The target was an XRE family transcriptional regulator from Eubacteriales.

Target sequence: MPIRYKVNIIAALKEAGYSTYKLRKEKLLGEATLQKFRNEELVSWDNIATVCQLLCCQPGDLMEYIPEQPHPQEGV

Starting nanobody, numbered sequentially along the chain: QVQLAESGGGLVQPGGSLRLSCSASGGDISKSLLGWYRQAPGKQRELVASITDEDTLYTNYADSVKGRFTISRDNVEKRVYLEMNNLKPEDTAVYYCNALRRLVNYWGQGTQVTVSS

Here is the predicted structure of the unmutated complex.
């Protein structure tokens, strides 16, 4: 079941004053996690909670469930 | 729907102090990231300070103002403050109040701070 980010997490954090340098320096998010965000890969729930804390938002502001398209045998 | 209004700007001598205030109306800011940004002529707007919601109160300061400026919030009165001490000419800018709620930014109109002899 595809869970997808609906925002660019790195860009949102940077706009809120959290450069990737600052995030690592303050031990908020590690480089492996930052690379996963850049690649739009899933991260741990702890990492999602950190982003939510810094941006004062909820997981649903960051991601959404996108149902798969119907199988080809279902129609045109 | 959140509306922000800054006050407390003005002209001050180097080494002086100012307290900026920002009032919010039209919504609850208790769950918002609140912040102060500034923009000097010919420069891009930069974060000065931010503070997370009332449950965490995590603060973030630009390196250039750390130790001199203090952000605080009052969720009952729907205000955010920036206490500015030991002001320097390089602090001269338009200061903007900001609220981020559900990844939507709300901005005030800005207040001028001028630090000059």
């Amino acid at each position: 079941m595809p869970i997808r980010y609906k925002v660019n997490i790195i860009a949102a954090l940077k706009e809120a004053g959290y450069s990737t340098y600052k995030l690592r320096k303050e031990k908020l998010l590690g480089e492996a996690t930052l690379q996963k965000f850049r690649n739009e890969e899933l991260v741990s729930w702890d990492n999602i909670a950190t982003v939510c804390q810094l941006l004062c938002c909820q997981p649903g502001d960051l991601m959404e469930y996108i149902p798969e398209q119907p199988h080809p045998q279902e129609g045109v | 729907q959140v509306q922000l209004a800054e006050s407390g700007g003005g002209l001050v001598q180097p080494g002086g102090s100012l307290r900026l205030s920002c009032s919010a109306s039209g919504g609850d800011i208790s769950k918002s990231l609140l912040g102060w940004y500034r923009q000097a002529p010919g420069k891009q707007r930069e974060l000065v300070a931010s503070i997370t919601d009332e449950d965490t109160l995590y603060t973030n300061y630009a390196d250039s103002v750390k130790g001199r400026f203090t952000i605080s919030r009052d969720n009952v009165e729907k205000r955010v403050y920036l206490e500015m001490n030991n002001l320097k000419p390089e602090d001269t800018a338009v200061y903007y109040c900001n609220a981020l709620r559900r990844l939507v930014n709300y901005w005030g109109q800005g207040t001028q701070v001028t630090v000059s002899s």

All structures and binding outcomes here were computed predictions, not measurements.

Trial 1 made L100F in the binder's CDR3, where leucine only grazed target L55. The model predicted impaired binding relative to the starting design, which remained the current lead. Phenylalanine packed against L55, but binder L103 lost its packing on target L55 and C57, as did binder N60 on target K22. The ring probably crowded out better contacts.

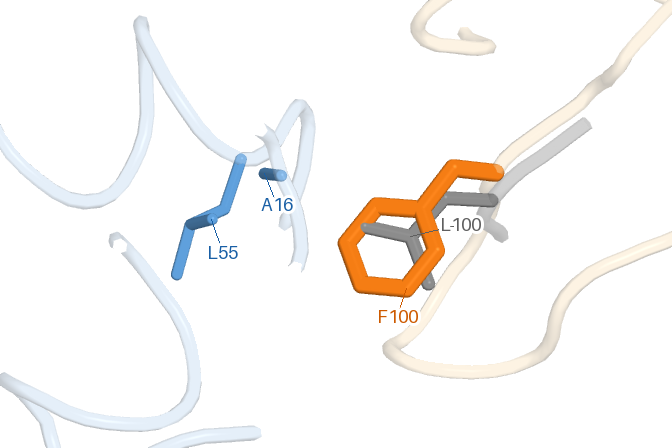
L100F near target A16 and L55, with the old side chain gray, the new one orange and target residues blue. Throughout, dashed lines are the polar contacts of just the one model drawn; a bond that most other predictions lack is treated as absent in the text.

Trial 2 made D53V+L103Y. In CDR2, D53 brushed target C56, while L103 in CDR3 nestled against target V7, L55, C57 and D61. Carrying both mutations, the binder was predicted to bind far worse than the current lead. No reliable complex emerged. Tyrosine may have been too bulky for that mostly hydrophobic patch, though D53V could have contributed.

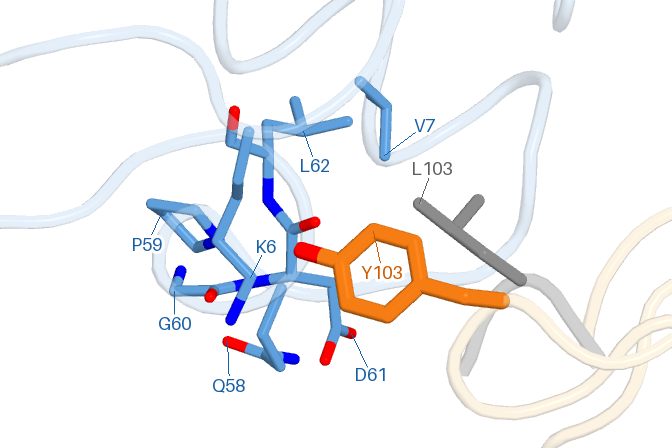
L103Y overlaid on the lead's pose, near target V7, D61 and L62.

Trial 3 made R101H+L103P in CDR3, changing an arginine with no steady target contact and the same well-packed leucine. Predicted binding was far weaker, and the binder could not be placed with confidence. Proline has less reach than leucine and restricts the backbone, a plausible but untested cause.

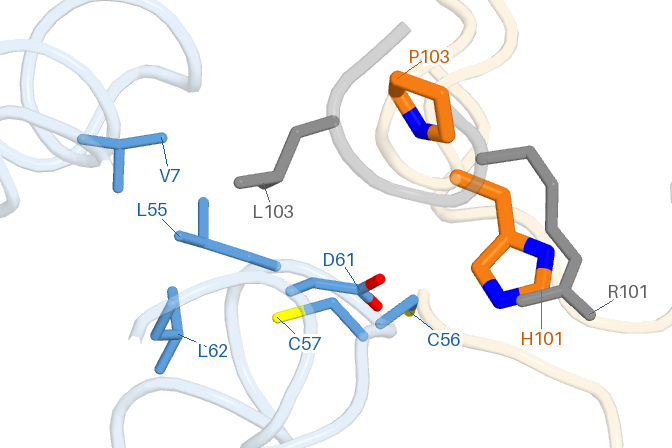
R101H+L103P overlaid on the lead's pose, near target V7, L55, C57 and D61.

Trial 4 made S50T+L103V, pairing a CDR2 serine that skimmed target A16 and Y18 with the leucine on the target's V7 patch. The model indicated severely impaired binding and gave no dependable pose. Valine stayed hydrophobic but may have been too short, although S50T clouded that reading.

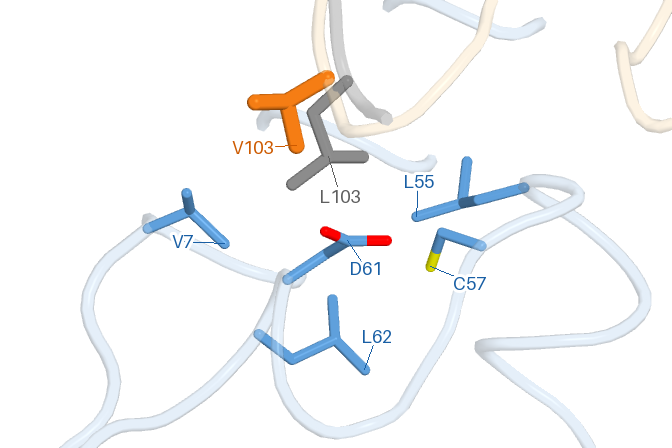
L103V overlaid on the lead's pose, near target V7, L55 and C57.

Trial 5 made R102P in CDR3, where arginine lay against target D61 and formed a salt bridge with it. Carrying proline, the binder was expected to bind much worse, and its position was uncertain. Proline cannot donate a hydrogen bond to D61, and it may also have distorted the loop.

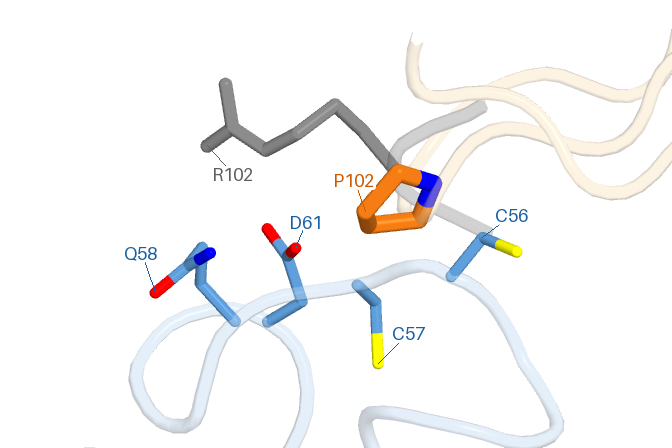
R102P overlaid on the lead's pose, near target C57, Q58 and D61.

Trial 6 made L33F in CDR1, where leucine rested on target C56. Computed binding was far weaker, with no trustworthy pose. Since the side chain remained hydrophobic, the ring's size or shape was the likely problem.

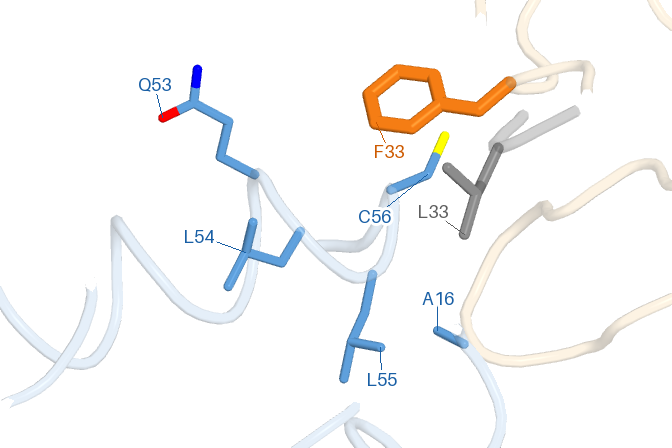
L33F near target Q53, L55 and C56.

Trial 7 made T52V+R102W. The CDR2 threonine packed against target C56, and the arginine paired with target D61. The model predicted badly impaired binding and did not settle on a complex. Valine removed a hydroxyl and tryptophan put a large ring beside an acid, so either could have been responsible.

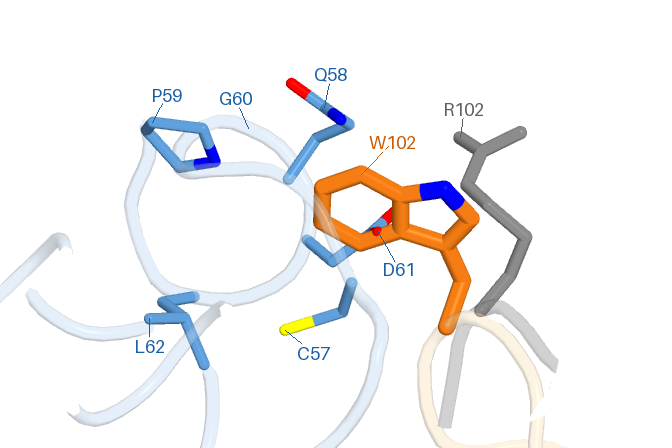
R102W overlaid on the lead's pose, near target Q58 and D61.

Trial 8 made Y58R+L100I. Binder Y58 in CDR2 lay against target Y18, L28 and L54 and hydrogen-bonded to E26, while binder L100 grazed target L55. Carrying this pair, the binder was predicted to bind far worse. Without a credible pose, there were no contacts to explain the loss or assign it to one mutation.

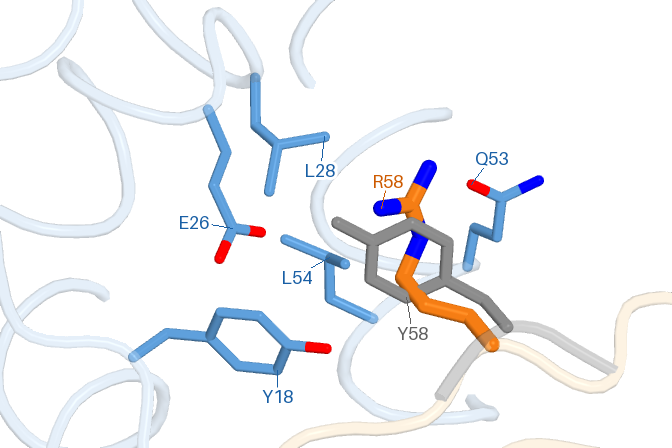
Y58R near target Y18, E26, L28 and L54.

Trial 9 made T52L+L103Q, altering the threonine on target C56 and the leucine on the target's V7 patch. Modelled binding was much weaker, and the docking was unreliable. A polar amide probably suited that patch poorly, and the larger residue at binder position 52 may have added crowding.

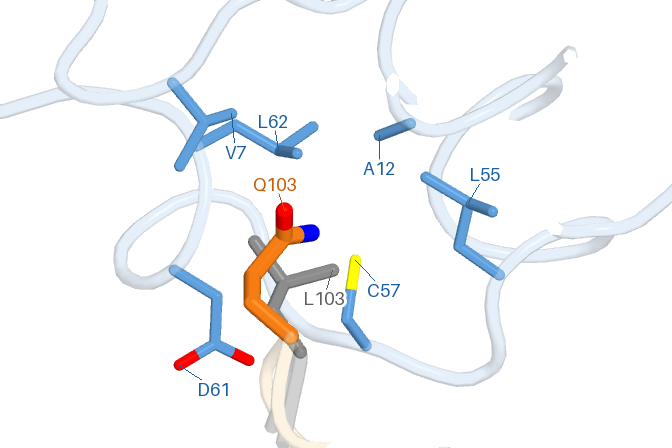
L103Q overlaid on the lead's pose, near target V7, L55 and C57.

Trial 10 made S32D+Y58L. The CDR1 serine lightly touched target C56, and the tyrosine spanned target Y18, E26, L28 and L54. The model pointed to severely impaired binding, without a convincing complex. Leucine had no polar tip to offer E26, which may have mattered, as may the new charge at binder position 32.

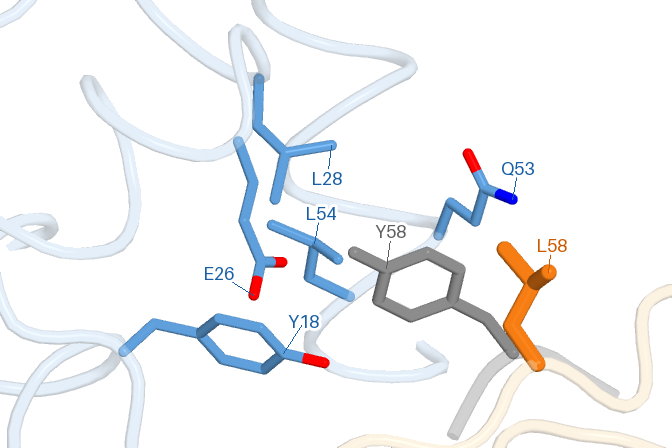
Y58L overlaid on the lead's pose, near target Y18, E26 and L28.

Trial 11 made S32M+S50A, replacing serines that sat loosely by target C56 and by target A16 and Y18, respectively. Carrying these mutations, the binder was expected to bind far worse, and no firm pose was found. The faint original contacts did not explain so large a drop.

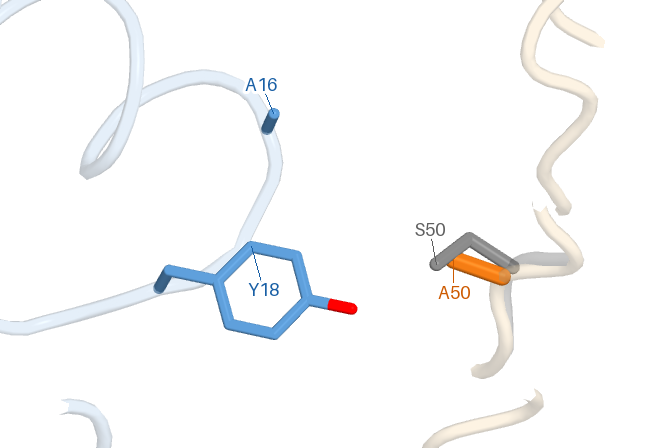
S50A overlaid on the lead's pose, near target A16 and Y18.

Trial 12 made L33F+S50D, changing the leucine on target C56 and the serine beside target A16 and Y18. Predicted binding was far weaker, again with an uncertain placement. L33F had done this alone, so little could be learned about the aspartate.

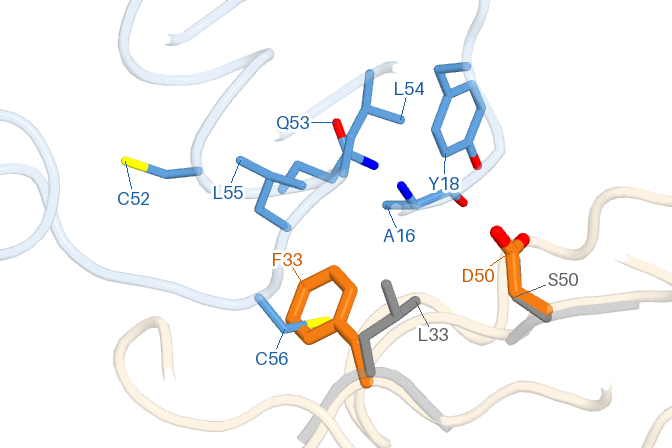
L33F+S50D overlaid on the lead's pose, near target A16, Y18 and C56.

Trial 13 made D53S in CDR2, where aspartate brushed target C56. The model predicted improved binding, and this variant became the current lead. Serine touched C56 just as lightly, so contacts did not explain the gain. Removing an unpaired charge from the edge of the interface may have helped.

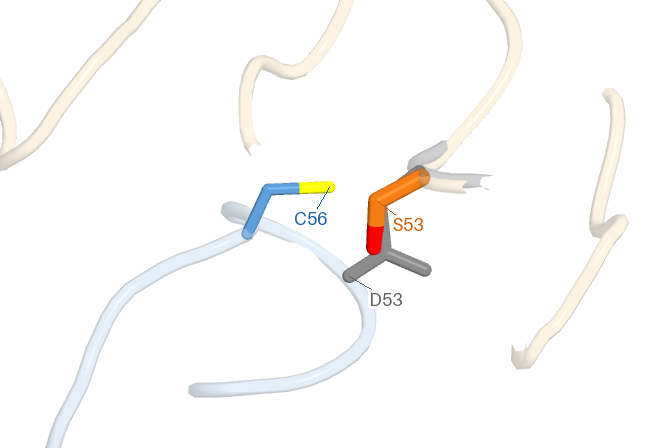
D53S near target C56.

Trial 14 added S50N+Y58R. The serine had skimmed target A16 and Y18, and the tyrosine had packed on target Y18, L28 and L54 while hydrogen-bonding to E26. Carrying both, the binder was predicted to bind better and became the current lead. Binder N50 hydrogen-bonded to the backbone of target A16. Binder R58 formed a salt bridge with target E26, hydrogen-bonded to Y18 and still lay against L28 and L54.

Arginine's long stem and charged tip seemed to suit these leucines bordered by an acid. Neither mutation was tested alone, however, and Y58R had fared poorly alongside L100I, so its value may have depended on context.

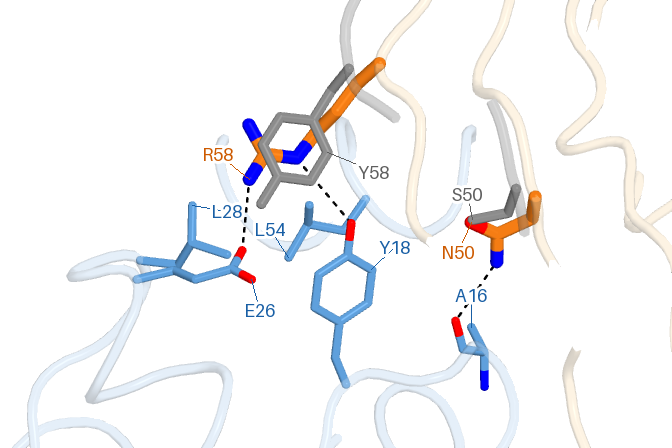
S50N+Y58R near target A16, Y18, E26, L28 and L54.

Trial 15 added D55E+R102H. Binder D55 in CDR2 had no lasting target contact, while R102 held the salt bridge to target D61. Computed binding was stronger, making this the current lead. Binder E55 stayed clear of the target, and H102 packed against and hydrogen-bonded to D61. Binder R101 gained a hydrogen bond to the backbone of target C56, although framework K66 came close to the like-charged target K22. A compact polar ring may have let CDR3 sit better, but D55E could have shared the credit.

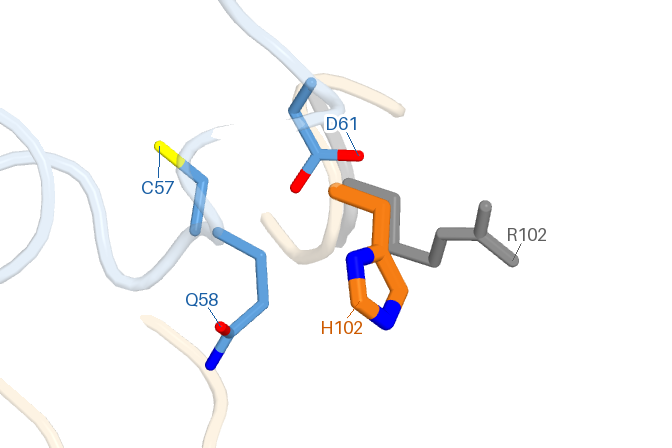
R102H near target C57, Q58 and D61.

Trial 16 made L33F in this new background, where the leucine packed on target L55 and C56. The model predicted severely impaired binding relative to the current lead. Phenylalanine lay against target Q53 and C56, binder L100 gained packing on target L55 and C56, and binder H102 made a backbone hydrogen bond with C56. In exchange, binder N50 lost its bond to target A16, T52 its packing on C56, and R58 its salt bridge to E26. The ring apparently shifted the interface at the expense of CDR2.

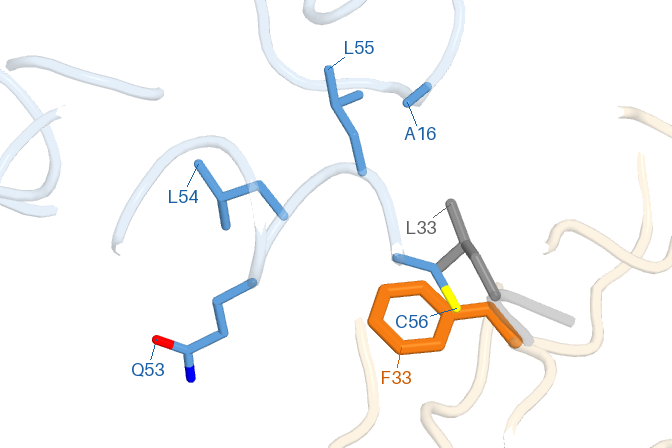
L33F near target Q53, L55 and C56.

Trial 17 made S32R+L33Y in CDR1, where the serine grazed target C56 and the leucine rested on target L55 and C56. Carrying the pair, the binder was expected to bind far worse than the current lead. Binder R32 made little contact, while Y33 packed on target Q53 and C56 and hydrogen-bonded to the Q53 backbone. Binder positions 100 to 102 gained contacts with C56, but T52 lost its packing there and R101 its hydrogen bond. The resemblance to L33F suggested that the aromatic ring was again the difficulty.

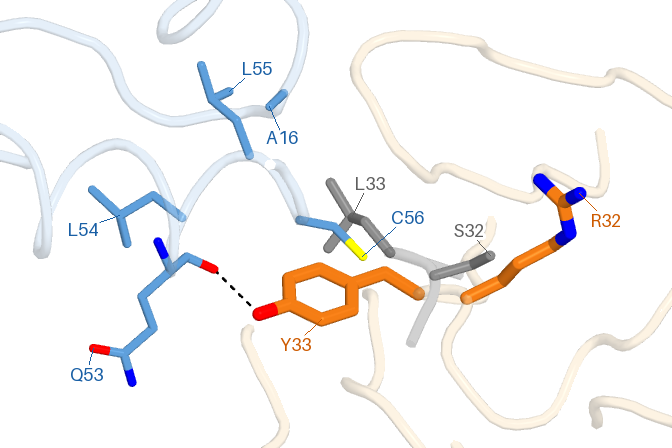
S32R+L33Y near target Q53, L55 and C56.

The best design was the lead from trial 15, carrying S50N+D53S+D55E+Y58R+R102H. It had a confidently modelled interface and far better predicted binding than the start.

Final sequence: QVQLAESGGGLVQPGGSLRLSCSASGGDISKSLLGWYRQAPGKQRELVANITSEETLRTNYADSVKGRFTISRDNVEKRVYLEMNNLKPEDTAVYYCNALRHLVNYWGQGTQVTVSS

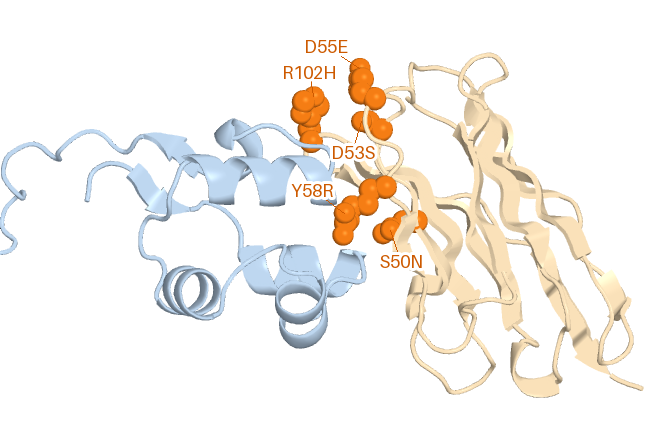
The whole final complex, with the target pale blue, the binder pale orange and side chains that differ from the start as orange spheres.

Overall, the predictions favored modestly sized side chains around target L55, C56 and C57. Binder L33 and T52 packed against C56, and L103 covered the patch running from target V7 to D61. Every replacement of T52 or L103 scored poorly, though always with a second mutation. Aromatic rings at binder positions 33 and 100 were disfavored even when they made new contacts, as was proline at 102.

Around that core, the predictions favored well-matched polar groups on the binder: asparagine at 50 for the backbone of target A16, arginine at 58 for target E26 and L28, and histidine at 102 for target D61, each gained as part of a pair. Serine was preferred to aspartate at 53. Binder T56 on target Q53, and the framework hydrogen bonds from Y37, N60 and Y61 to target E15, G17 and K22, were never mutated but appeared in both the starting and final complexes, making them sensible contacts to preserve.